# Side-chain changes in a minibinder against Geodia barretti cathepsin L

Target, cathepsin L from Geodia barretti: MSGSVAVPTGDEKELQAAVASVGPVAVAVDGRNKAFRYYSSGVYDASRCSSSNIQHAMVVTGYGTFSGKDYWLVKNSWGSHWGMEGYILMSRNQYNQCGIATDASYPTL

Starting minibinder, 84 residues: MKLYDVTLRIDGREYVRLAPLPDPPNSSNGELHTVAFRAADPDQRPPSVVVTFDPSRLRPSDDDPETLIYESGDVRMVFRPFRR

The predicted pose of the binder on its target:
């Protein structure tokens, strides 16, 4: 039997547990901000993005802390020339910023 | 900052993760870094570990100056530049 498991909506602690146990977790974010489109490096910290209006699918592959800033390691689908070799570090534990944990899921086998 | 392929070896176990480092990679602003690793072998237990370290303690490898080594106690991490 296969299916999917949804992370409790907006729960970044449960998203962290899922990433730790299974690895890649599918997410959607509010990616409409131009700062997201032009992202090049660093921990992305958007002051104005929606936690509920999410439309851009990505995959969370890891997490950590860089110089005091908690981050999600997220793989984008815009090629390796965007961001950090195709990845973005998104703020973690900042009130479900950009909806990173709003609609997160992973497959089961 | 840049991403690195990181291999962690601890207690005979191997873990891996992509992780960022500053530019230059062994600089420090006094803040520690944390990386959540996953086991390289899917049957290995524990399946994940978290390491906190001071990036200023990274040192270039003798074999390849772009490869950086962290060693403290039983922990050894090897950071190789991530290239697509």

The site centred on the target strand from Thr61 to Phe66, which paired with the binder's third strand through backbone hydrogen bonds. At one end lay the target's helical Val19 to Val22. Alongside, target Phe66, Tyr71, Leu73, Met84, Tyr87 and Leu89 formed a largely hydrophobic patch.

All structures and outcomes here were computed, with the predicted interface as the basis for comparison, and none was measured. Each variant was made from the best design so far, called the template.

## Met1Ser/Pro22Gly/Val35Ala

The Met1Ser/Pro22Gly/Val35Ala change greatly decreased the binder's predicted affinity. In the template, Met1 rested against target Gly42, Phe66, Met84 and Leu89, Pro22 lay against Phe66, and Val35 only grazed Tyr63 and Tyr71. The variant could not be placed reliably. All three replacements removed nonpolar surface, a plausible cause, but their effects could not be separated.

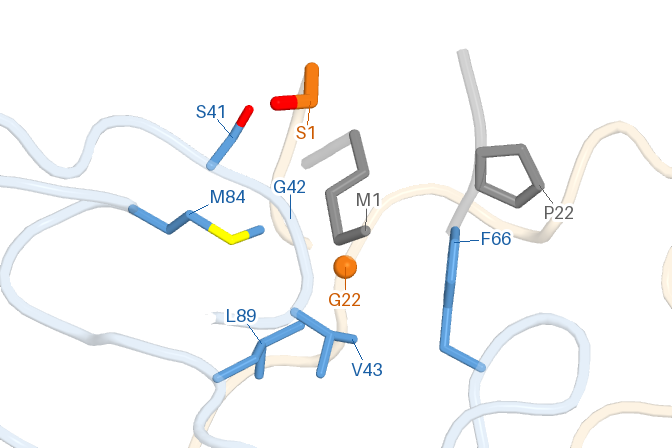
Met1Ser and Pro22Gly overlaid on the template's pose near target Phe66, Met84 and Leu89, with old side chains gray, new ones orange and target residues blue. The close-ups each come from a single predicted structure, whose polar contacts are dashed; the description keeps to bonds found in a majority of the models.

## Arg17Phe/Leu18Phe/Pro20Leu

The predicted effect of Arg17Phe/Leu18Phe/Pro20Leu on binding was strongly unfavorable. On the binder's second strand, Arg17 had hydrogen-bonded to the backbone of target Thr61, Leu18 had touched Tyr87, and Pro20 had nestled among Phe66, Tyr71 and Leu89. No dependable complex emerged, so making this strand more hydrophobic was apparently no substitute for fit.

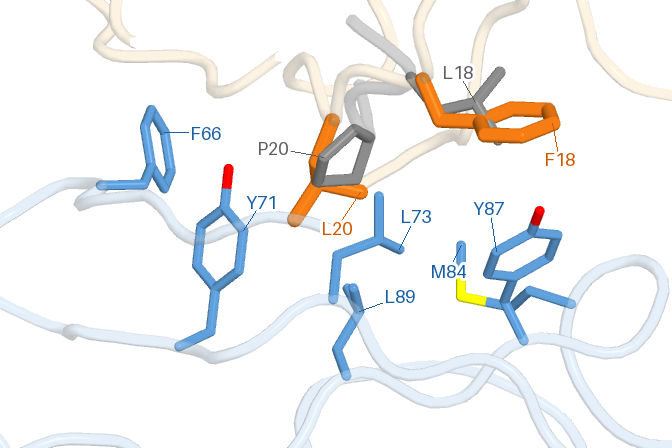
Pro20Leu and Leu18Phe beside target Phe66, Tyr71, Tyr87 and Leu89.

## Asn29Arg/Leu32Ile

The Asn29Arg/Leu32Ile variant was predicted to bind worse. Both binder loop residues had only brushed the target around Ser67. Arg29 found no stable partner, while Ile32 gained a backbone hydrogen bond with Ser67. Elsewhere, binder Met1 lost target Gly42, Pro20 lost Phe66, and Arg17 shifted its hydrogen bond from Thr61 to Tyr63. The lost packing may have outweighed the new bond.

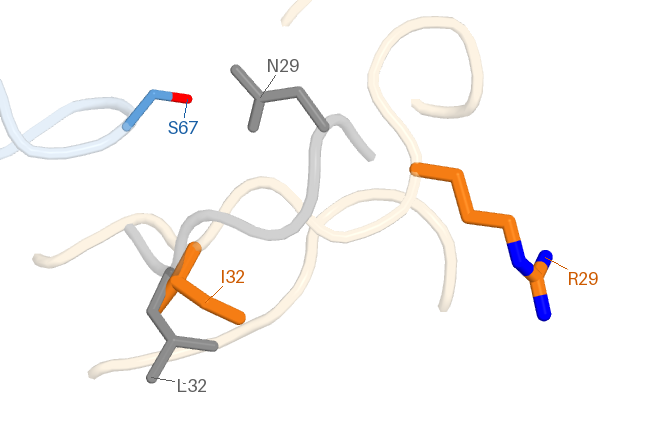
Leu32Ile and Asn29Arg near target Ser67.

## Pro22Asp/Arg38Lys

The Pro22Asp/Arg38Lys change left computed affinity about the same, and the template was retained. Binder Asp22 still lay against target Phe66. Arg38 had hydrogen-bonded to the backbone of target Ala20 and Ser21 and touched Val22 and Gly23, whereas Lys38 held no lasting contact. The contacts did not explain why that loss cost so little.

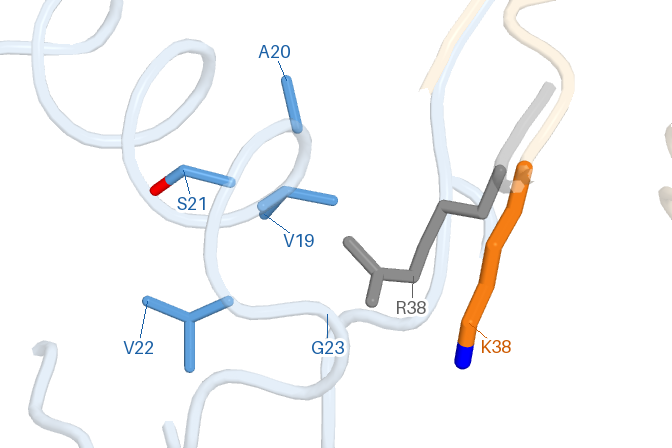
Arg38Lys beside target Val19 through Gly23.

## Met1Thr/Leu3Met/Leu18Glu

Met1Thr/Leu3Met/Leu18Glu had a very unfavorable effect on modelled binding. All three original residues had covered the hydrophobic patch, with Leu3, on the binder's first strand, meeting target Leu73, Met84 and Tyr87. The variant's position was uncertain. Shortening residue 1 could have uncovered the patch, and burying a glutamate would carry a desolvation cost.

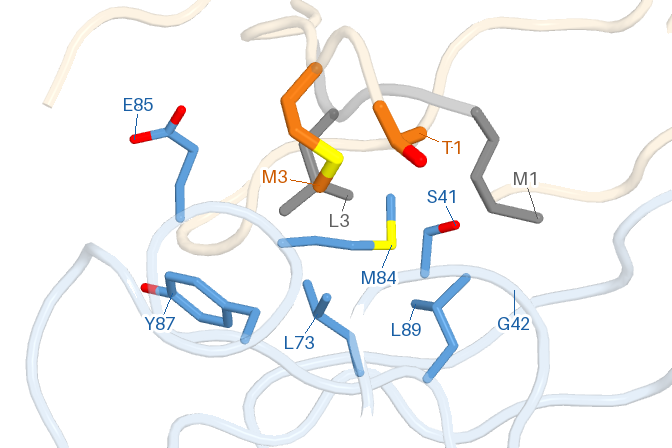
Met1Thr and Leu3Met overlaid on the template's pose near target Leu73, Met84, Tyr87 and Leu89.

## Pro20Phe/Val35Phe

The Pro20Phe/Val35Phe variant was expected to bind far worse. Binder Pro20 and Val35 had both sat near target Tyr71, and their replacements yielded no trustworthy arrangement. Together with the earlier variant containing Pro20Leu, this suggested limited room at position 20, though neither change was tested alone.

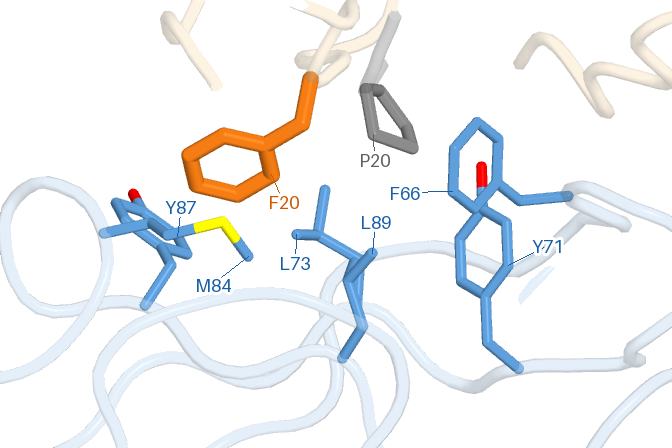
Pro20Phe among target Phe66, Tyr71, Leu73 and Leu89.

## Lys2Gln/Leu3Ile

The Lys2Gln/Leu3Ile change sharply lowered predicted affinity. Binder Lys2 had only skimmed target Met84, while Leu3 had sat squarely on the patch. Isoleucine branches closer to the backbone than leucine and may have fitted poorly, but without a reliable model of the complex this remained a guess.

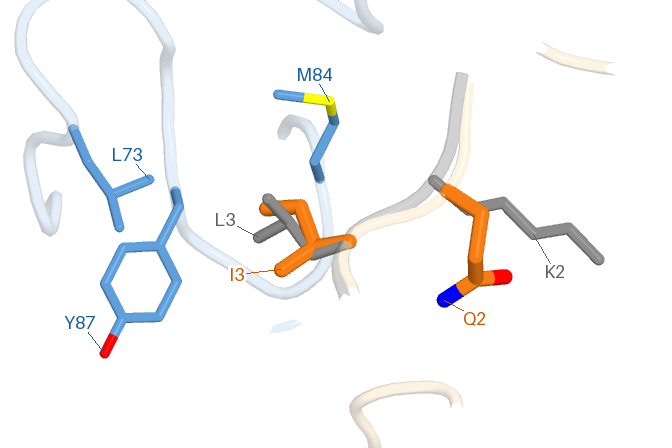
Leu3Ile and Lys2Gln near target Leu73, Met84 and Tyr87.

## Asn26Thr/Thr34Ser

The computed effect of Asn26Thr/Thr34Ser on binding was favorable, and this variant became the template. Binder loop residue 26 had no persistent target contact before or after. On the third strand, Ser34 kept threonine's backbone pairing with target Thr65 and replaced its packing with further hydrogen bonds to that residue. Dropping the methyl group may have let the hydroxyl orient better, although a contribution from Thr26 could not be excluded.

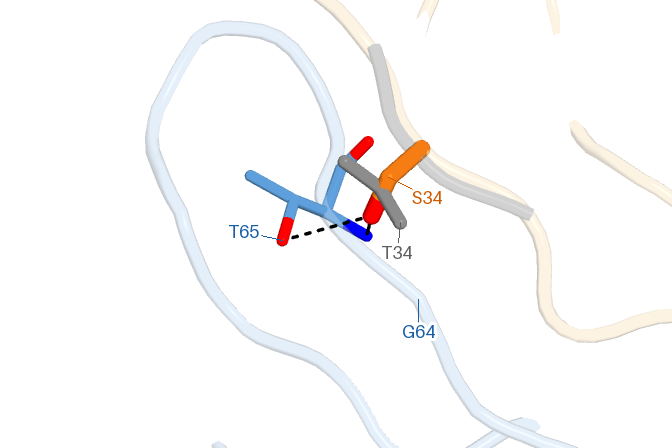
Thr34Ser beside target Gly64 and Thr65.

## Arg17Asp/Glu31Ile/Ala36Leu

The Arg17Asp/Glu31Ile/Ala36Leu variant was predicted to bind better, and all three changes were carried forward. Binder Leu36 kept alanine's contacts with target Tyr63 and also reached Val19 and Ala20 on the helix. Ile31 added target Phe66 to the existing Ser67 contact, while Asp17 gave up arginine's hold on Thr61 and Gly62.

Among other shifts, binder His33 moved its hydrogen bond from target Ser67 to Tyr71, and Ser28 met Phe66 as Pro20 left it. The added nonpolar packing probably more than repaid the losses.

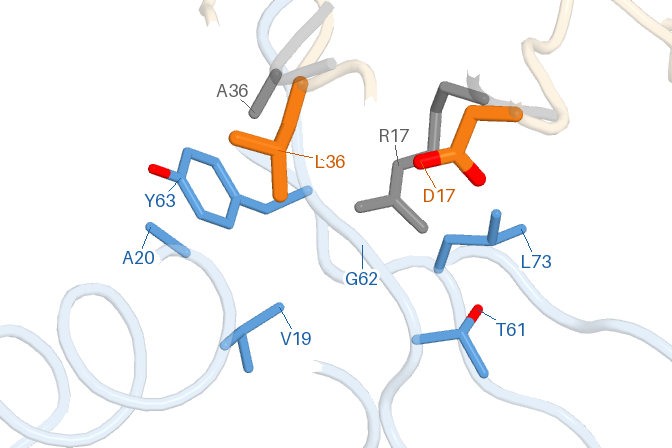
Ala36Leu and Arg17Asp near target Val19, Ala20, Thr61 and Tyr63.

## Leu32Ile/Ser34Tyr/Phe82Val

The Leu32Ile/Ser34Tyr/Phe82Val change greatly reduced modelled affinity. Binder Leu32 had been peripheral, Ser34 had paired with target Thr65, and Phe82 had leaned on Glu85 and Tyr87. The variant found no convincing placement. Tyrosine might have crowded the paired strands, and valine might have fallen short of Tyr87.

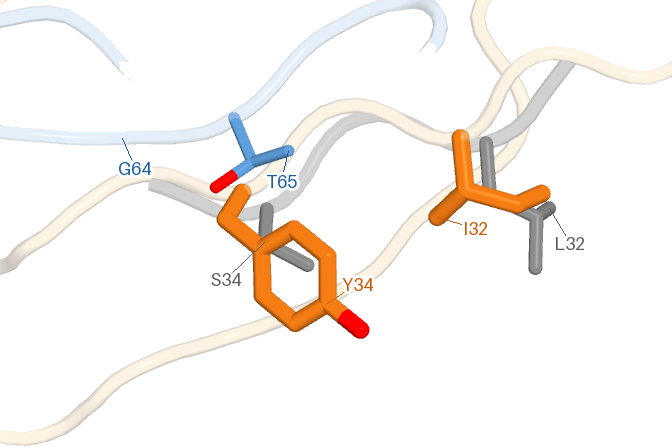
Ser34Tyr and Leu32Ile overlaid on the template's pose near target Gly64 and Thr65.

## Leu3Pro/Leu18Phe

Leu3Pro/Leu18Phe was strongly unfavorable for predicted binding. Binder Pro3 touched target Glu85 in place of leucine's Met84 and Tyr87, while Phe18 kept Tyr87 and added Leu73. Binder Leu36 also lost target Val19, and Phe82 lost Tyr87. Proline lacks both leucine's reach and a backbone NH for strand pairing, making it the likelier cause.

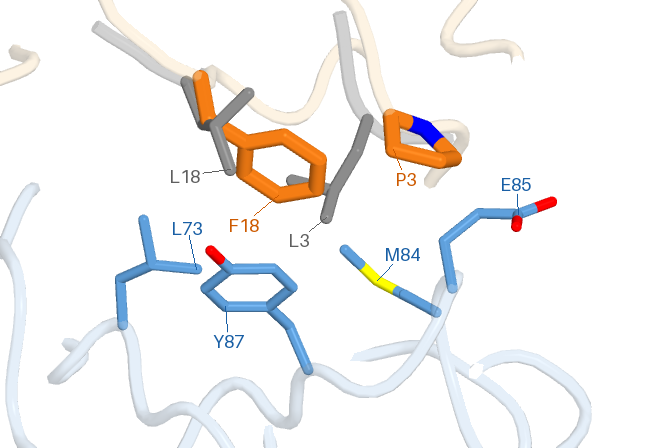
Leu3Pro and Leu18Phe beside target Leu73, Met84, Glu85 and Tyr87.

## Arg38Tyr/Pro55Val

The Arg38Tyr/Pro55Val variant was expected to bind about as well as the template and was not kept. Binder Arg38 had hydrogen-bonded to the backbone of target Val19 and Ala20. Tyr38 bonded to that of Val19 and Thr61 and rested on Val19 and Gly23, apparently an even trade. Binder loop residue 55 scarcely reached target Phe66 in either form.

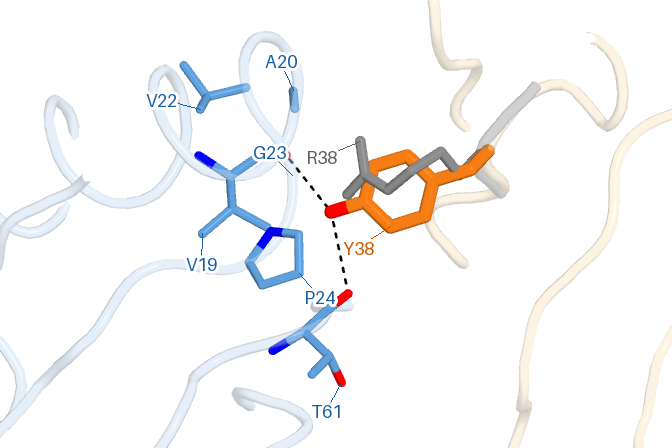
Arg38Tyr near target Val19, Ala20, Gly23 and Thr61.

## Lys2Arg/Leu18Phe

The Lys2Arg/Leu18Phe change did not appreciably alter predicted affinity, so the template stood. Binder residue 2 stayed at the fringe of target Met84, and Phe18 again added Leu73 to its Tyr87 contact. Tolerance of phenylalanine here strengthened the case that proline had caused the drop with Leu3Pro/Leu18Phe.

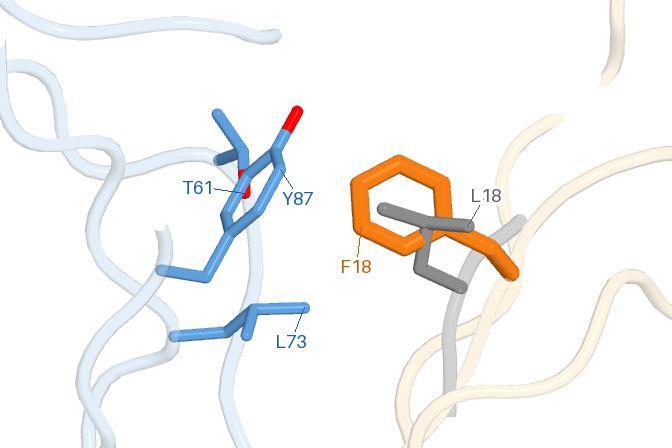
Leu18Phe beside target Thr61, Leu73 and Tyr87.

## Ile31Leu/Pro47His

The computed effect of Ile31Leu/Pro47His on binding was essentially neutral, and neither change was kept. In the binder's loops, Leu31 retained target Ser67 but lost Phe66, and His47 lost proline's contact with Ser21. Gains elsewhere, including binder Val50 against target Tyr63 and Arg38 against Val19, may have compensated.

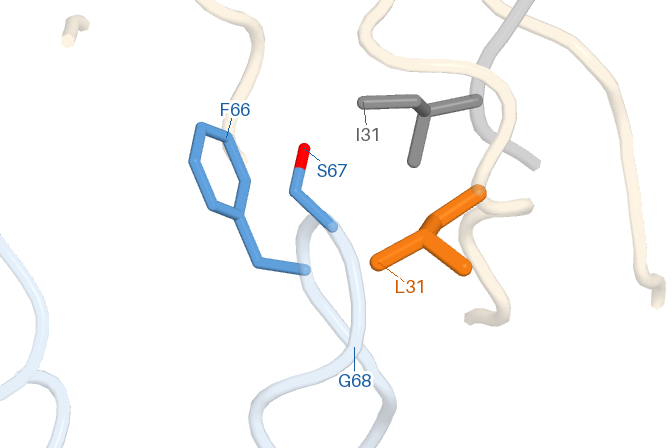
Ile31Leu near target Phe66, Ser67 and Gly68.

## Ile31Thr/His33Phe

The Ile31Thr/His33Phe variant bound better in the predictions and became the template. Binder Phe33 gave up histidine's hydrogen bond to target Tyr71 and lay against both Phe66 and Ser67, while Thr31 kept only Ser67. Binder Leu3 and Leu18 also picked up target Leu73, and Met1 regained Gly42. A nonpolar ring plausibly suited Phe66 better than histidine did, though the two changes were not separated.

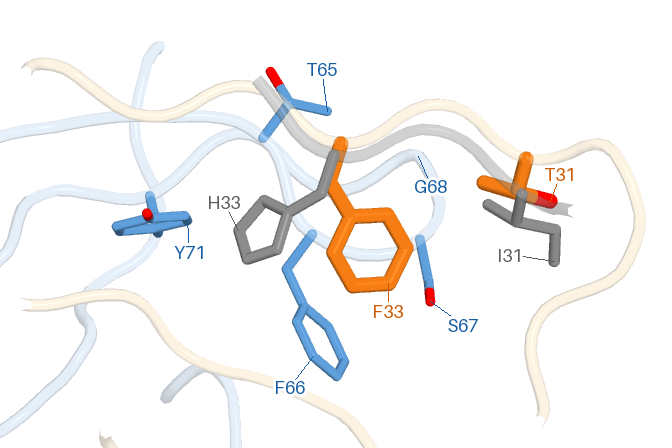
His33Phe and Ile31Thr beside target Phe66, Ser67 and Tyr71.

## Met1Leu/Pro22Leu

The Met1Leu/Pro22Leu change caused a large fall in predicted affinity. Binder Leu1 kept target Gly42, Phe66 and Met84 but lost Leu89, and Leu22 still met Phe66. Methionine's longer, unbranched chain may have been needed to reach Leu89, although that loss hardly explained so large a drop.

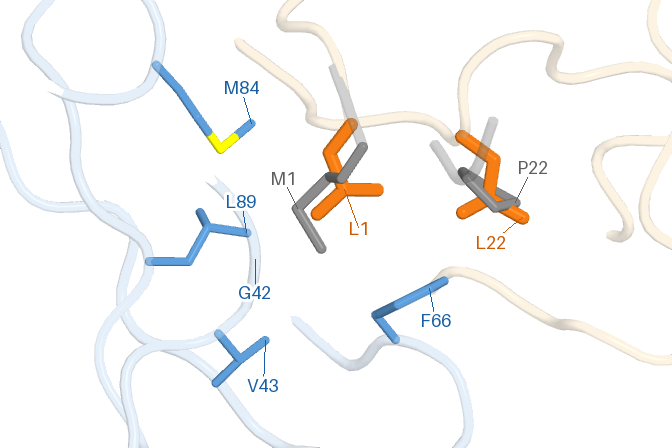
Met1Leu and Pro22Leu near target Gly42, Phe66, Met84 and Leu89.

## The resulting design and what the target wanted

The best design carried Arg17Asp/Asn26Thr/Glu31Thr/His33Phe/Thr34Ser/Ala36Leu. Its interface was confidently modelled, and it was predicted to bind far better than the start.

Final sequence: MKLYDVTLRIDGREYVDLAPLPDPPTSSNGTLFSVLFRAADPDQRPPSVVVTFDPSRLRPSDDDPETLIYESGDVRMVFRPFRR

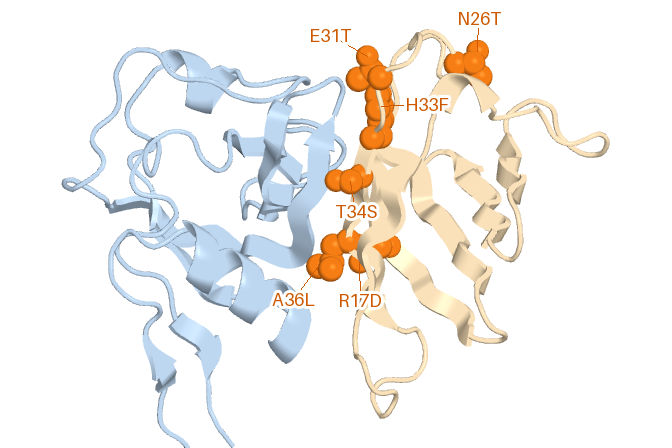
The final complex, with the target pale blue, the binder pale orange and side chains that differ from the start as orange spheres.

The predictions favored a binder strand paired with target Tyr63 and Thr65. Its preferred side chains, each introduced alongside other changes, were an aromatic ring at 33 against target Phe66, a small hydroxyl-bearing residue at 34 beside Thr65, and a leucine at 36 reaching Val19 and Ala20. They also favored keeping the hydrophobic patch covered by binder Met1, Leu3, a compact Pro20 and leucine or phenylalanine at 18, with Phe82 at its edge.

Binder positions 31 and 38 accepted varied chemistry, and 17 needed no target contact. The predictions disfavored variants that replaced Met1 or Leu3, even conservatively, added bulk at 20 or 34, put a charge at 18, or shrank Phe82.